# Tuning a nanobody against an acyl carrier protein homolog

The starting design was a nanobody directed at a putative acyl carrier protein homolog from Mycoplasmatota. All structures and outcomes here came from a prediction model, and real binding may differ.

Target: MNVRDVILKELRKFSNKEISDDSNIKDLNIDSLDLLQLVVTLEKNMQISISDEELLSIKTVKDIINIINKKKN

Starting nanobody: QVQLQESGGGLVQPGGSLRLSCIASGRNFRPRFMGWFRQVPGKERTFVSGIIFIDDSTYYVNSVKGRFTISRDRAKNTVYLQMNSLKPEDTAVYYCAALVRGSTGLYWGQGTQVTVSS

In silico complex, binder last:
Amino acid sequence: MNVRDVILKELRKFSNKEISDDSNIKDLNIDSLDLLQLVVTLEKNMQISISDEELLSIKTVKDIINIINKKKN
Amino acid sequence: QVQLQESGGGLVQPGGSLRLSCIASGRNFRPRFMGWFRQVPGKERTFVSGIIFIDDSTYYVNSVKGRFTISRDRAKNTVYLQMNSLKPEDTAVYYCAALVRGSTGLYWGQGTQVTVSS
Repeated sequence: MNVRDVILKELRKFSNKEISDDSNIKDLNIDSLDLLQLVVTLEKNMQISISDEELLSIKTVKDIINIINKKKN
Repeated sequence: QVQLQESGGGLVQPGGSLRLSCIASGRNFRPRFMGWFRQVPGKERTFVSGIIFIDDSTYYVNSVKGRFTISRDRAKNTVYLQMNSLKPEDTAVYYCAALVRGSTGLYWGQGTQVTVSS
């Protein structure tokens, strides 16, 4: 399963709305606690570390994908 | 390693107030989240309230909204839970919990008993 598919799978645990790469996290009814839980899960599953600055920078689903892809390379 | 120490529990009459404190200590303590959970004997620990350290957003379970207020002291790595209008249903052991950067799970305190009874 690629990075995008893993991220979308995790996001669906917090939102029943339609999700695309351009979706704004706040528009999916995902709050700061949900986002932190998502990030911790991704850090564990992918053996990466996301900085507080990166976490603050997340506005869209694409932002999450780009951060993760950069860490995997 | 992170250590959490709760204080402020006790016995109080319905309608009364208590203030819980949780002091965190440890090498390079950088919390992402601190909060409070509670446990009634024979049941799982359940979320009560929490604060996200990066943006200070606060969260409450519905049953305590308007009665409990979480806050923190940035200088002391301390989180407070002001509990007002206490009800018998609030009787539980209250645990402080923290999530720090680099950890995959929550750190827990020892718990403090809160008893609301006539």

Residues are numbered sequentially along each chain, without an antibody numbering scheme.

The nanobody sat on a largely helical surface. In CDR1, Arg32 lay against the target's Leu36, formed salt bridges with its Glu43 and Asp52, and hydrogen-bonded to its Ile50 backbone. The binder's Phe33, Ile52 and Tyr59 gathered around target Leu33. In CDR2, Ile54 covered target Asp52, Leu55 and Leu56, and Asp55 hydrogen-bonded to target Ser32. In CDR3, Leu99, Arg101 and Thr104 met the target's Leu36, Ser51 and Lys44, respectively.

Each round changed the parent sequence, meaning the best design up to that point.

## Round 1

Under three changes, arginine 30 to serine, isoleucine 54 to arginine and tyrosine 59 to lysine, predicted binding was far worse, and the parent sequence stayed.

The model could not place this variant reliably. Arg30 had only grazed target Asp52, but Ile54 had rested on the target's Leu55 and Leu56, and Tyr59 on its Asp31 and Leu33. Putting charges against those leucines may have been costly.

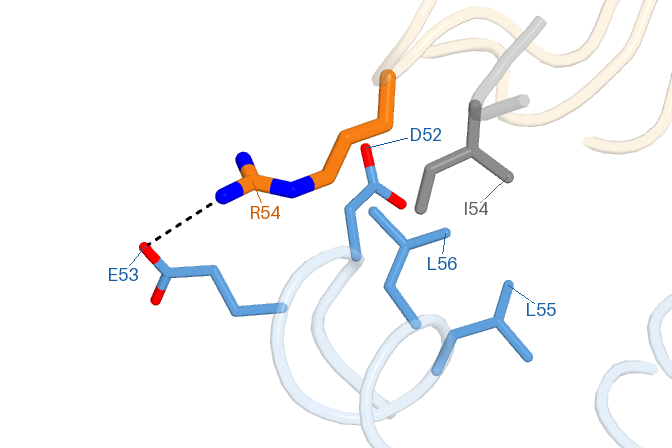
Isoleucine 54 to arginine near target Asp52, Glu53, Leu55 and Leu56, with the old side chain gray, the new one orange and target residues blue. Here and below, any dashes link polar atoms that lie close in one sampled model; the text follows the consensus of the predictions, so the two can differ.

## Round 2

Binding with arginine 30 to lysine and isoleucine 54 to alanine was predicted to worsen, so both were dropped.

Lys30 found no lasting partner. Ala54 still reached the target's Asp52 and Leu56 but lost Leu55, and the binder's Arg101 left target Ser51. Alanine's lone methyl group may have covered too little of this patch, although Lys30 could share the blame.

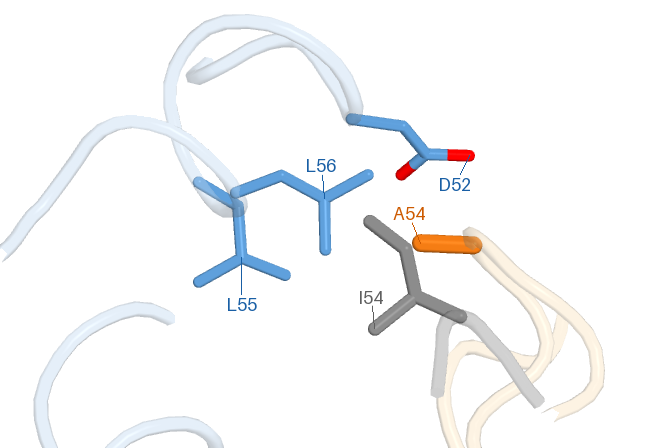
Isoleucine 54 to alanine beside target Asp52, Leu55 and Leu56.

## Round 3

With arginine 32 to tyrosine and tyrosine 59 to tryptophan in place, the binder fell far short of the parent sequence in the prediction and was set aside.

No dependable complex emerged. Tyrosine lacks the charge that had paired Arg32 with the target's Glu43 and Asp52, while tryptophan may have crowded the spot where Tyr59 had hydrogen-bonded to the backbone of target Ser32 and Leu33.

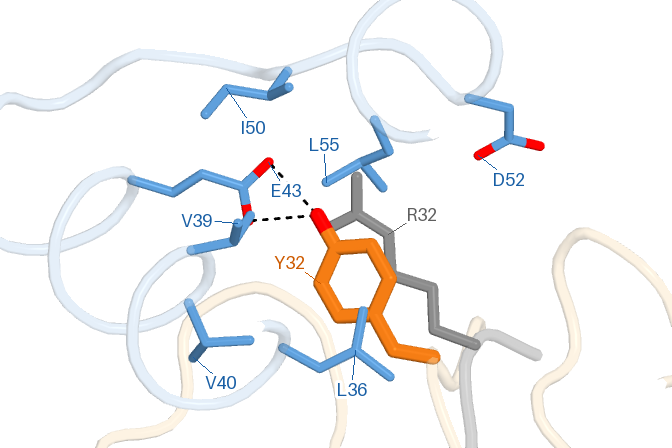
Arginine 32 to tyrosine among target residues including Leu36, Glu43, Ile50 and Asp52.

## Round 4

The variant combining phenylalanine 33 to serine and tyrosine 59 to proline was expected to bind far less avidly than the parent sequence, and was discarded.

Its position on the target was uncertain. Both original rings had leaned on target Leu33, so removing them together plausibly stripped away hydrophobic cover. Proline could also have distorted the binder's backbone.

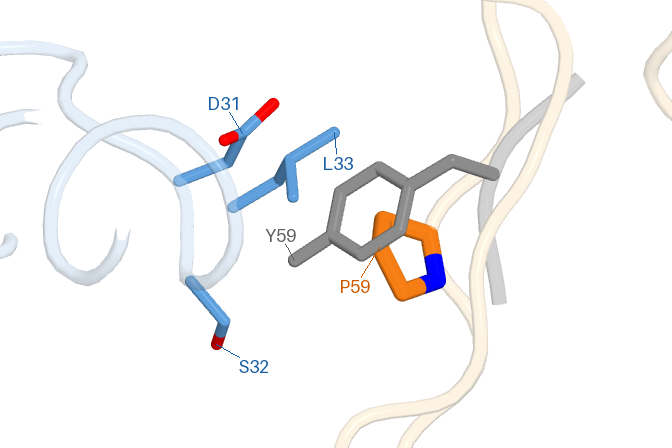
Tyrosine 59 to proline beside target Asp31, Ser32 and Leu33.

## Round 5

Under arginine 32 to lysine and tyrosine 59 to arginine, modelled binding was much worse, leaving the parent sequence unchanged.

Again the model settled on no clear arrangement. Lysine keeps the positive charge but lacks arginine's broad guanidinium group, which can engage several partners at once. Arg59, meanwhile, put a charge where a ring had met target Leu33. Either could have mattered.

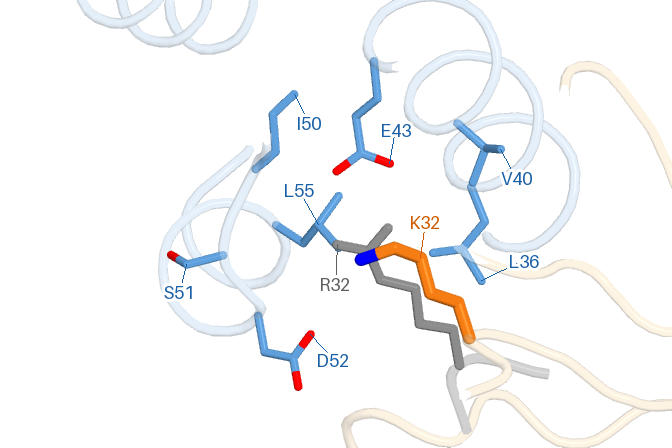
Arginine 32 to lysine near target Leu36, Glu43, Ile50 and Asp52.

## Round 6

Binding with isoleucine 54 to valine, tyrosine 59 to valine and threonine 104 to tyrosine was predicted to improve, and this variant became the parent sequence.

Where Thr104 had reached only target Lys44, Tyr104 spread across Val40, Glu43 and Lys44. A broad ring suits the nonpolar stems of such charged residues. Val54 kept target Asp52 and Leu56 but lost Leu55, and Val59 merely brushed target Asp31 and Leu33, so Tyr59's hydrogen bonds were evidently dispensable here.

Elsewhere, the binder's framework Phe47 picked up target Leu33, its Ile52 gained target Leu36, and its Ser57 replaced Asp55 in bonding to target Ser32. This round alone could not divide the credit.

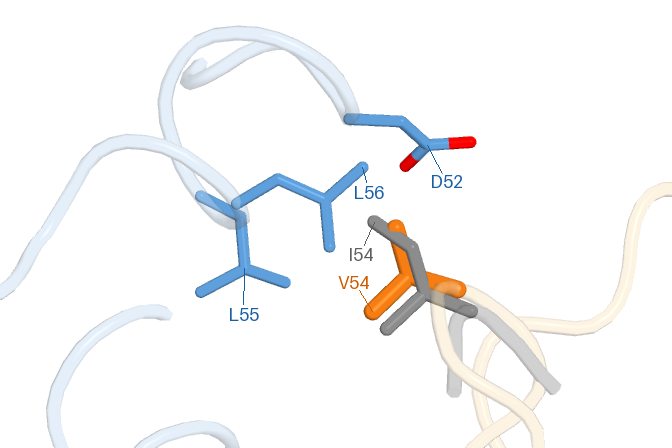
Isoleucine 54 to valine beside target Asp52, Leu55 and Leu56.

## Round 7

With isoleucine 52 to tyrosine, arginine 101 to tyrosine and tyrosine 104 to histidine in place, the binder was computed to underperform the parent sequence badly and was not kept.

There was no trustworthy pose to inspect. Ile52 had nestled against the target's Ser32, Leu33 and Leu36, perhaps leaving no room for a ring. In the parent sequence, Arg101 had bonded to the target's Ile50 backbone and formed a salt bridge with its Asp52, which tyrosine cannot do. Histidine also offered a smaller, more polar ring at 104.

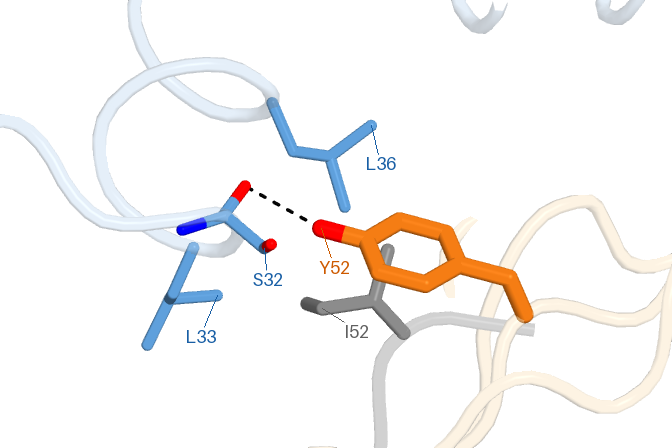
Isoleucine 52 to tyrosine beside target Ser32, Leu33 and Leu36.

## Round 8

The variant with phenylalanine 29 to valine and aspartate 55 to serine was predicted to bind more avidly than the parent sequence, and took its place.

The contacts did not explain why. Neither side chain at 29 held onto the target, and Ser55 only skimmed target Leu56, where Asp55 had skimmed Ser32 too. The binder even lost hydrogen bonds from Arg32 to the target's Ile50 backbone and from Ser57 to target Ser32. Shedding a negative charge near an acidic surface may have helped.

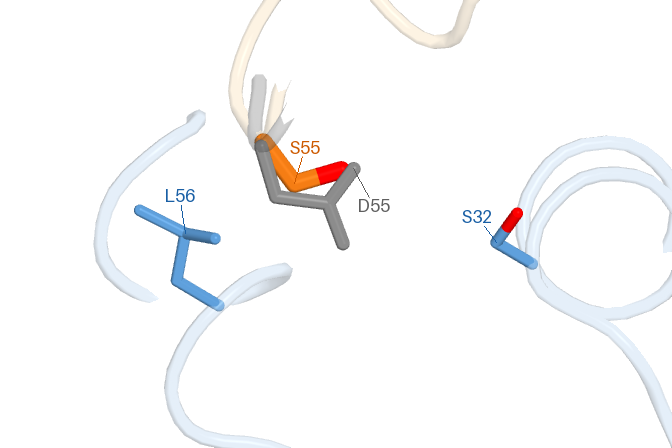
Aspartate 55 to serine near target Ser32 and Leu56.

## Round 9

Under leucine 106 to phenylalanine alone, predicted binding was better, and the change joined the parent sequence.

Leu106, in CDR3, had made no consistent contact, whereas Phe106 settled against target Gln37. The longer, flatter side chain probably bridged a gap, and an aromatic face can lie comfortably along a glutamine.

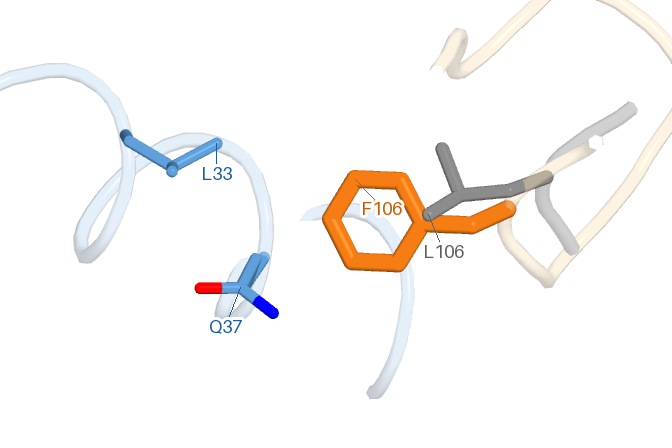
Leucine 106 to phenylalanine near target Leu33 and Gln37.

## Round 10

Binding with phenylalanine 33 to serine, leucine 99 to isoleucine and tyrosine 104 to phenylalanine worsened sharply in the model, so none was retained.

Ser33 gave up target Leu33 and barely reached Leu36. Ile99 preserved the contact with target Leu36, while Phe104 kept target Glu43 and Lys44 but lost Val40. The binder's Arg32 regained a salt bridge to target Asp52, and its Arg101 lost the backbone bond to target Ile50. Thinner hydrophobic packing is a plausible cause.

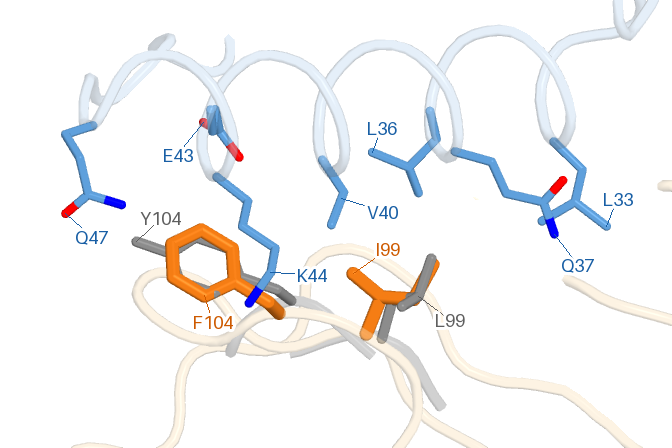
Tyrosine 104 to phenylalanine and leucine 99 to isoleucine, with target residues including Leu36, Val40, Glu43 and Lys44.

## Round 11

With serine 55 to tyrosine and leucine 99 to proline in place, the binder trailed far behind the parent sequence in predicted binding and was rejected.

The model offered no convincing placement. Proline replaced the leucine that had rested on target Leu36 and may have bent CDR3, while Tyr55 added bulk where serine had hardly touched target Leu56.

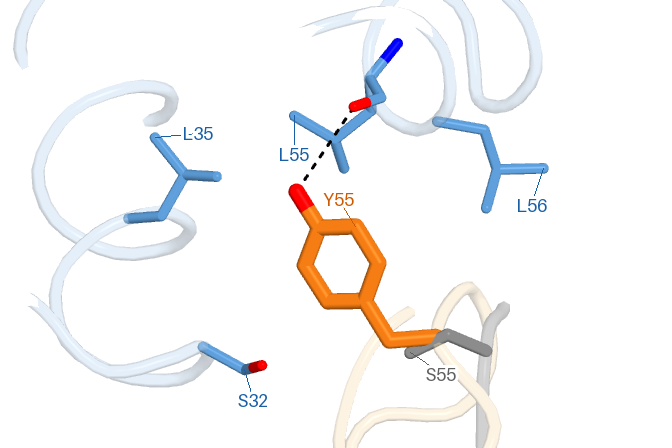
Serine 55 to tyrosine near target Ser32, Leu35, Leu55 and Leu56.

## Round 12

The variant carrying arginine 30 to lysine and serine 57 to glutamate was expected to bind less avidly than the parent sequence, which stayed.

Position 30 remained unengaged. Glu57 turned a faint contact with target Ser32 into a hydrogen bond, but the binder's Ile52, Val59 and Tyr104 lost the target's Leu36, Asp31 and Val40, respectively. The new bond apparently did not repay the lost packing.

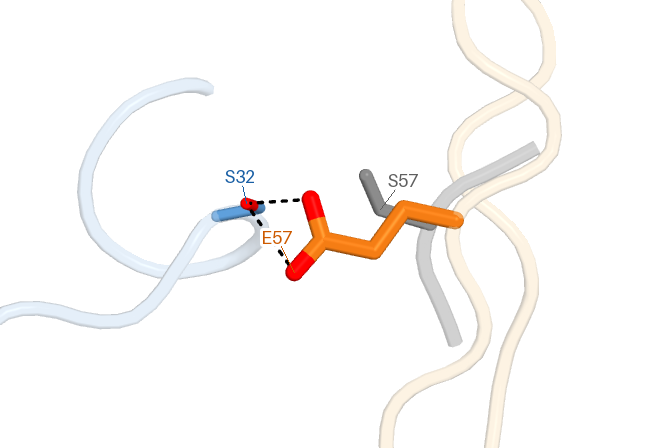
Serine 57 to glutamate beside target Ser32.

## Round 13

Under tyrosine 104 to threonine, a return to the starting residue, computed binding was far worse, so tyrosine remained.

Thr104 touched only target Lys44, abandoning Val40 and Glu43, and the binder's Val59 slipped off target Asp31. As a lone change, this showed how much the prediction depended on Tyr104, probably because threonine is too short to span that stretch of helix.

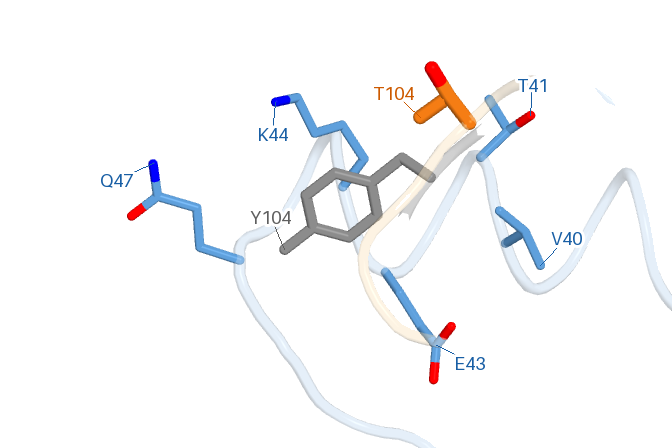
Tyrosine 104 to threonine near target Val40, Glu43 and Lys44.

## Round 14

Binding with valine 59 to isoleucine and leucine 99 to asparagine was predicted to weaken, and the parent sequence stood.

Ile59 traded target Asp31 for Ser32 and Leu33. Polar Asn99 only grazed target Leu36 and Val40, likely a poor match for these greasy side chains. The binder's Phe33, Arg101 and Tyr104 gained the target's Leu36, Ser51 and Gln47, respectively. However, its Ile52 lost target Leu33, Tyr104 lost target Val40, and Arg101 lost its salt bridge.

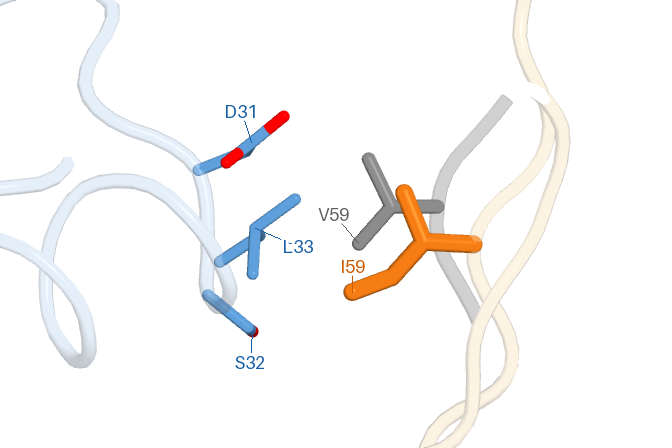
Valine 59 to isoleucine beside target Asp31, Ser32 and Leu33.

## Round 15

With valine 54 to isoleucine and serine 57 to methionine in place, the modelled binder greatly underperformed the parent sequence and was dropped.

Local contacts explained little: Ile54 met target Asp52 and Leu56 as valine had, and Met57 scarcely touched target Ser32. The binder's Arg32 recovered its salt bridge to target Asp52, but the packing contacts lost in round 12 disappeared again. Both rounds enlarged residue 57, hinting that bulk there disturbed the fit.

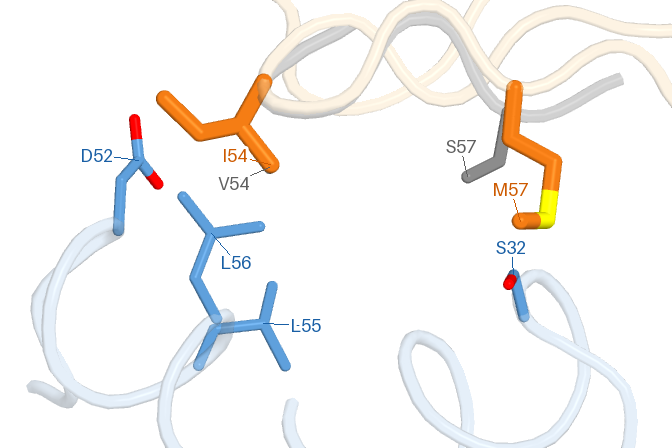
Valine 54 to isoleucine and serine 57 to methionine near target Ser32, Asp52, Leu55 and Leu56.

## Round 16

The variant with proline 31 to valine, tyrosine 104 to threonine and phenylalanine 106 to leucine was predicted to bind much less avidly than the parent sequence, and was not adopted.

Position 31 had no stable contact either way. Thr104 held target Val40 and Lys44 but lost Glu43, and Leu106 let go of target Gln37. The binder's Arg101 lost its bonds to target Ile50 and Asp52, although Arg32 picked up the latter. Removing both rings plausibly cost the most, consistent with rounds 9 and 13.

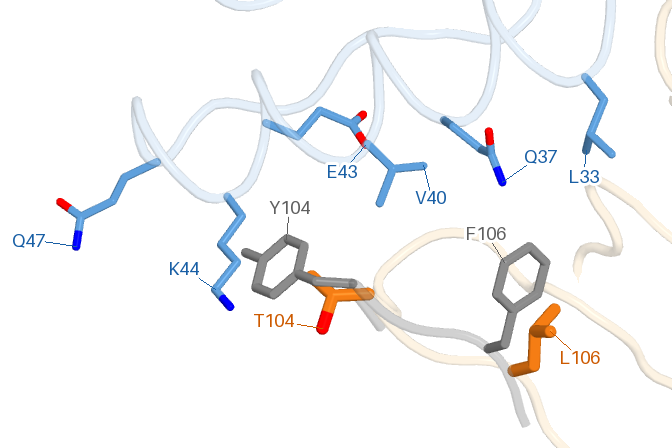
Tyrosine 104 to threonine and phenylalanine 106 to leucine near target Gln37, Val40, Glu43 and Lys44.

## The final design

The best design came from round 9 and carried Val29, Val54, Ser55, Val59, Tyr104 and Phe106. It was predicted to bind far better than the start, with a confidently modelled interface.

Final nanobody: QVQLQESGGGLVQPGGSLRLSCIASGRNVRPRFMGWFRQVPGKERTFVSGIIFVSDSTVYVNSVKGRFTISRDRAKNTVYLQMNSLKPEDTAVYYCAALVRGSYGFYWGQGTQVTVSS

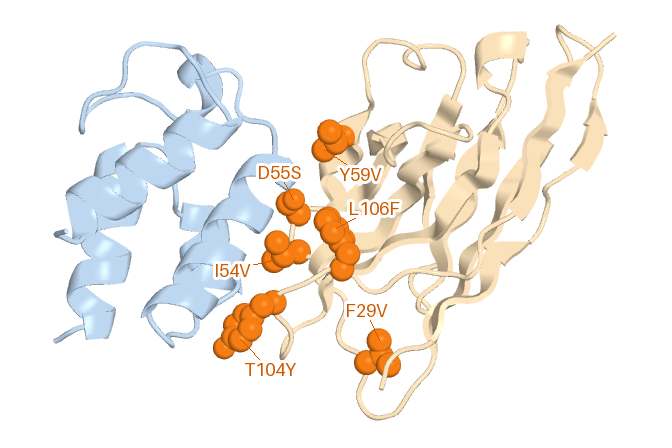
The final complex, with the target pale blue, the binder pale orange and side chains differing from the start shown as orange spheres.

## What this target wants

The predictions favor hydrophobic cover for the target's Leu33 and Leu36, supplied by the binder's Phe33, Phe47, Ile52 and Leu99. They also favor aromatic rings in CDR3: Tyr104 across target Val40, Glu43 and Lys44, and Phe106 against target Gln37. These two positions have the firmest support, since each was tested alone.

The target's acidic patch appears to suit arginines, with binder Arg32 pairing with Glu43, Arg101 pairing with Asp52, and both bonding to the Ile50 backbone. In CDR2, the predictions lean toward compact residues: Val54 against target Asp52 and Leu56, Val59 against target Asp31, and serines at 55 and 57.

Above all, the predictions argue against going back to threonine at 104 or leucine at 106. Evidence from combined changes also discourages replacing Arg32 or Arg101, putting polar residues or proline against the target's leucines, and adding bulk at binder positions 52, 55 or 57.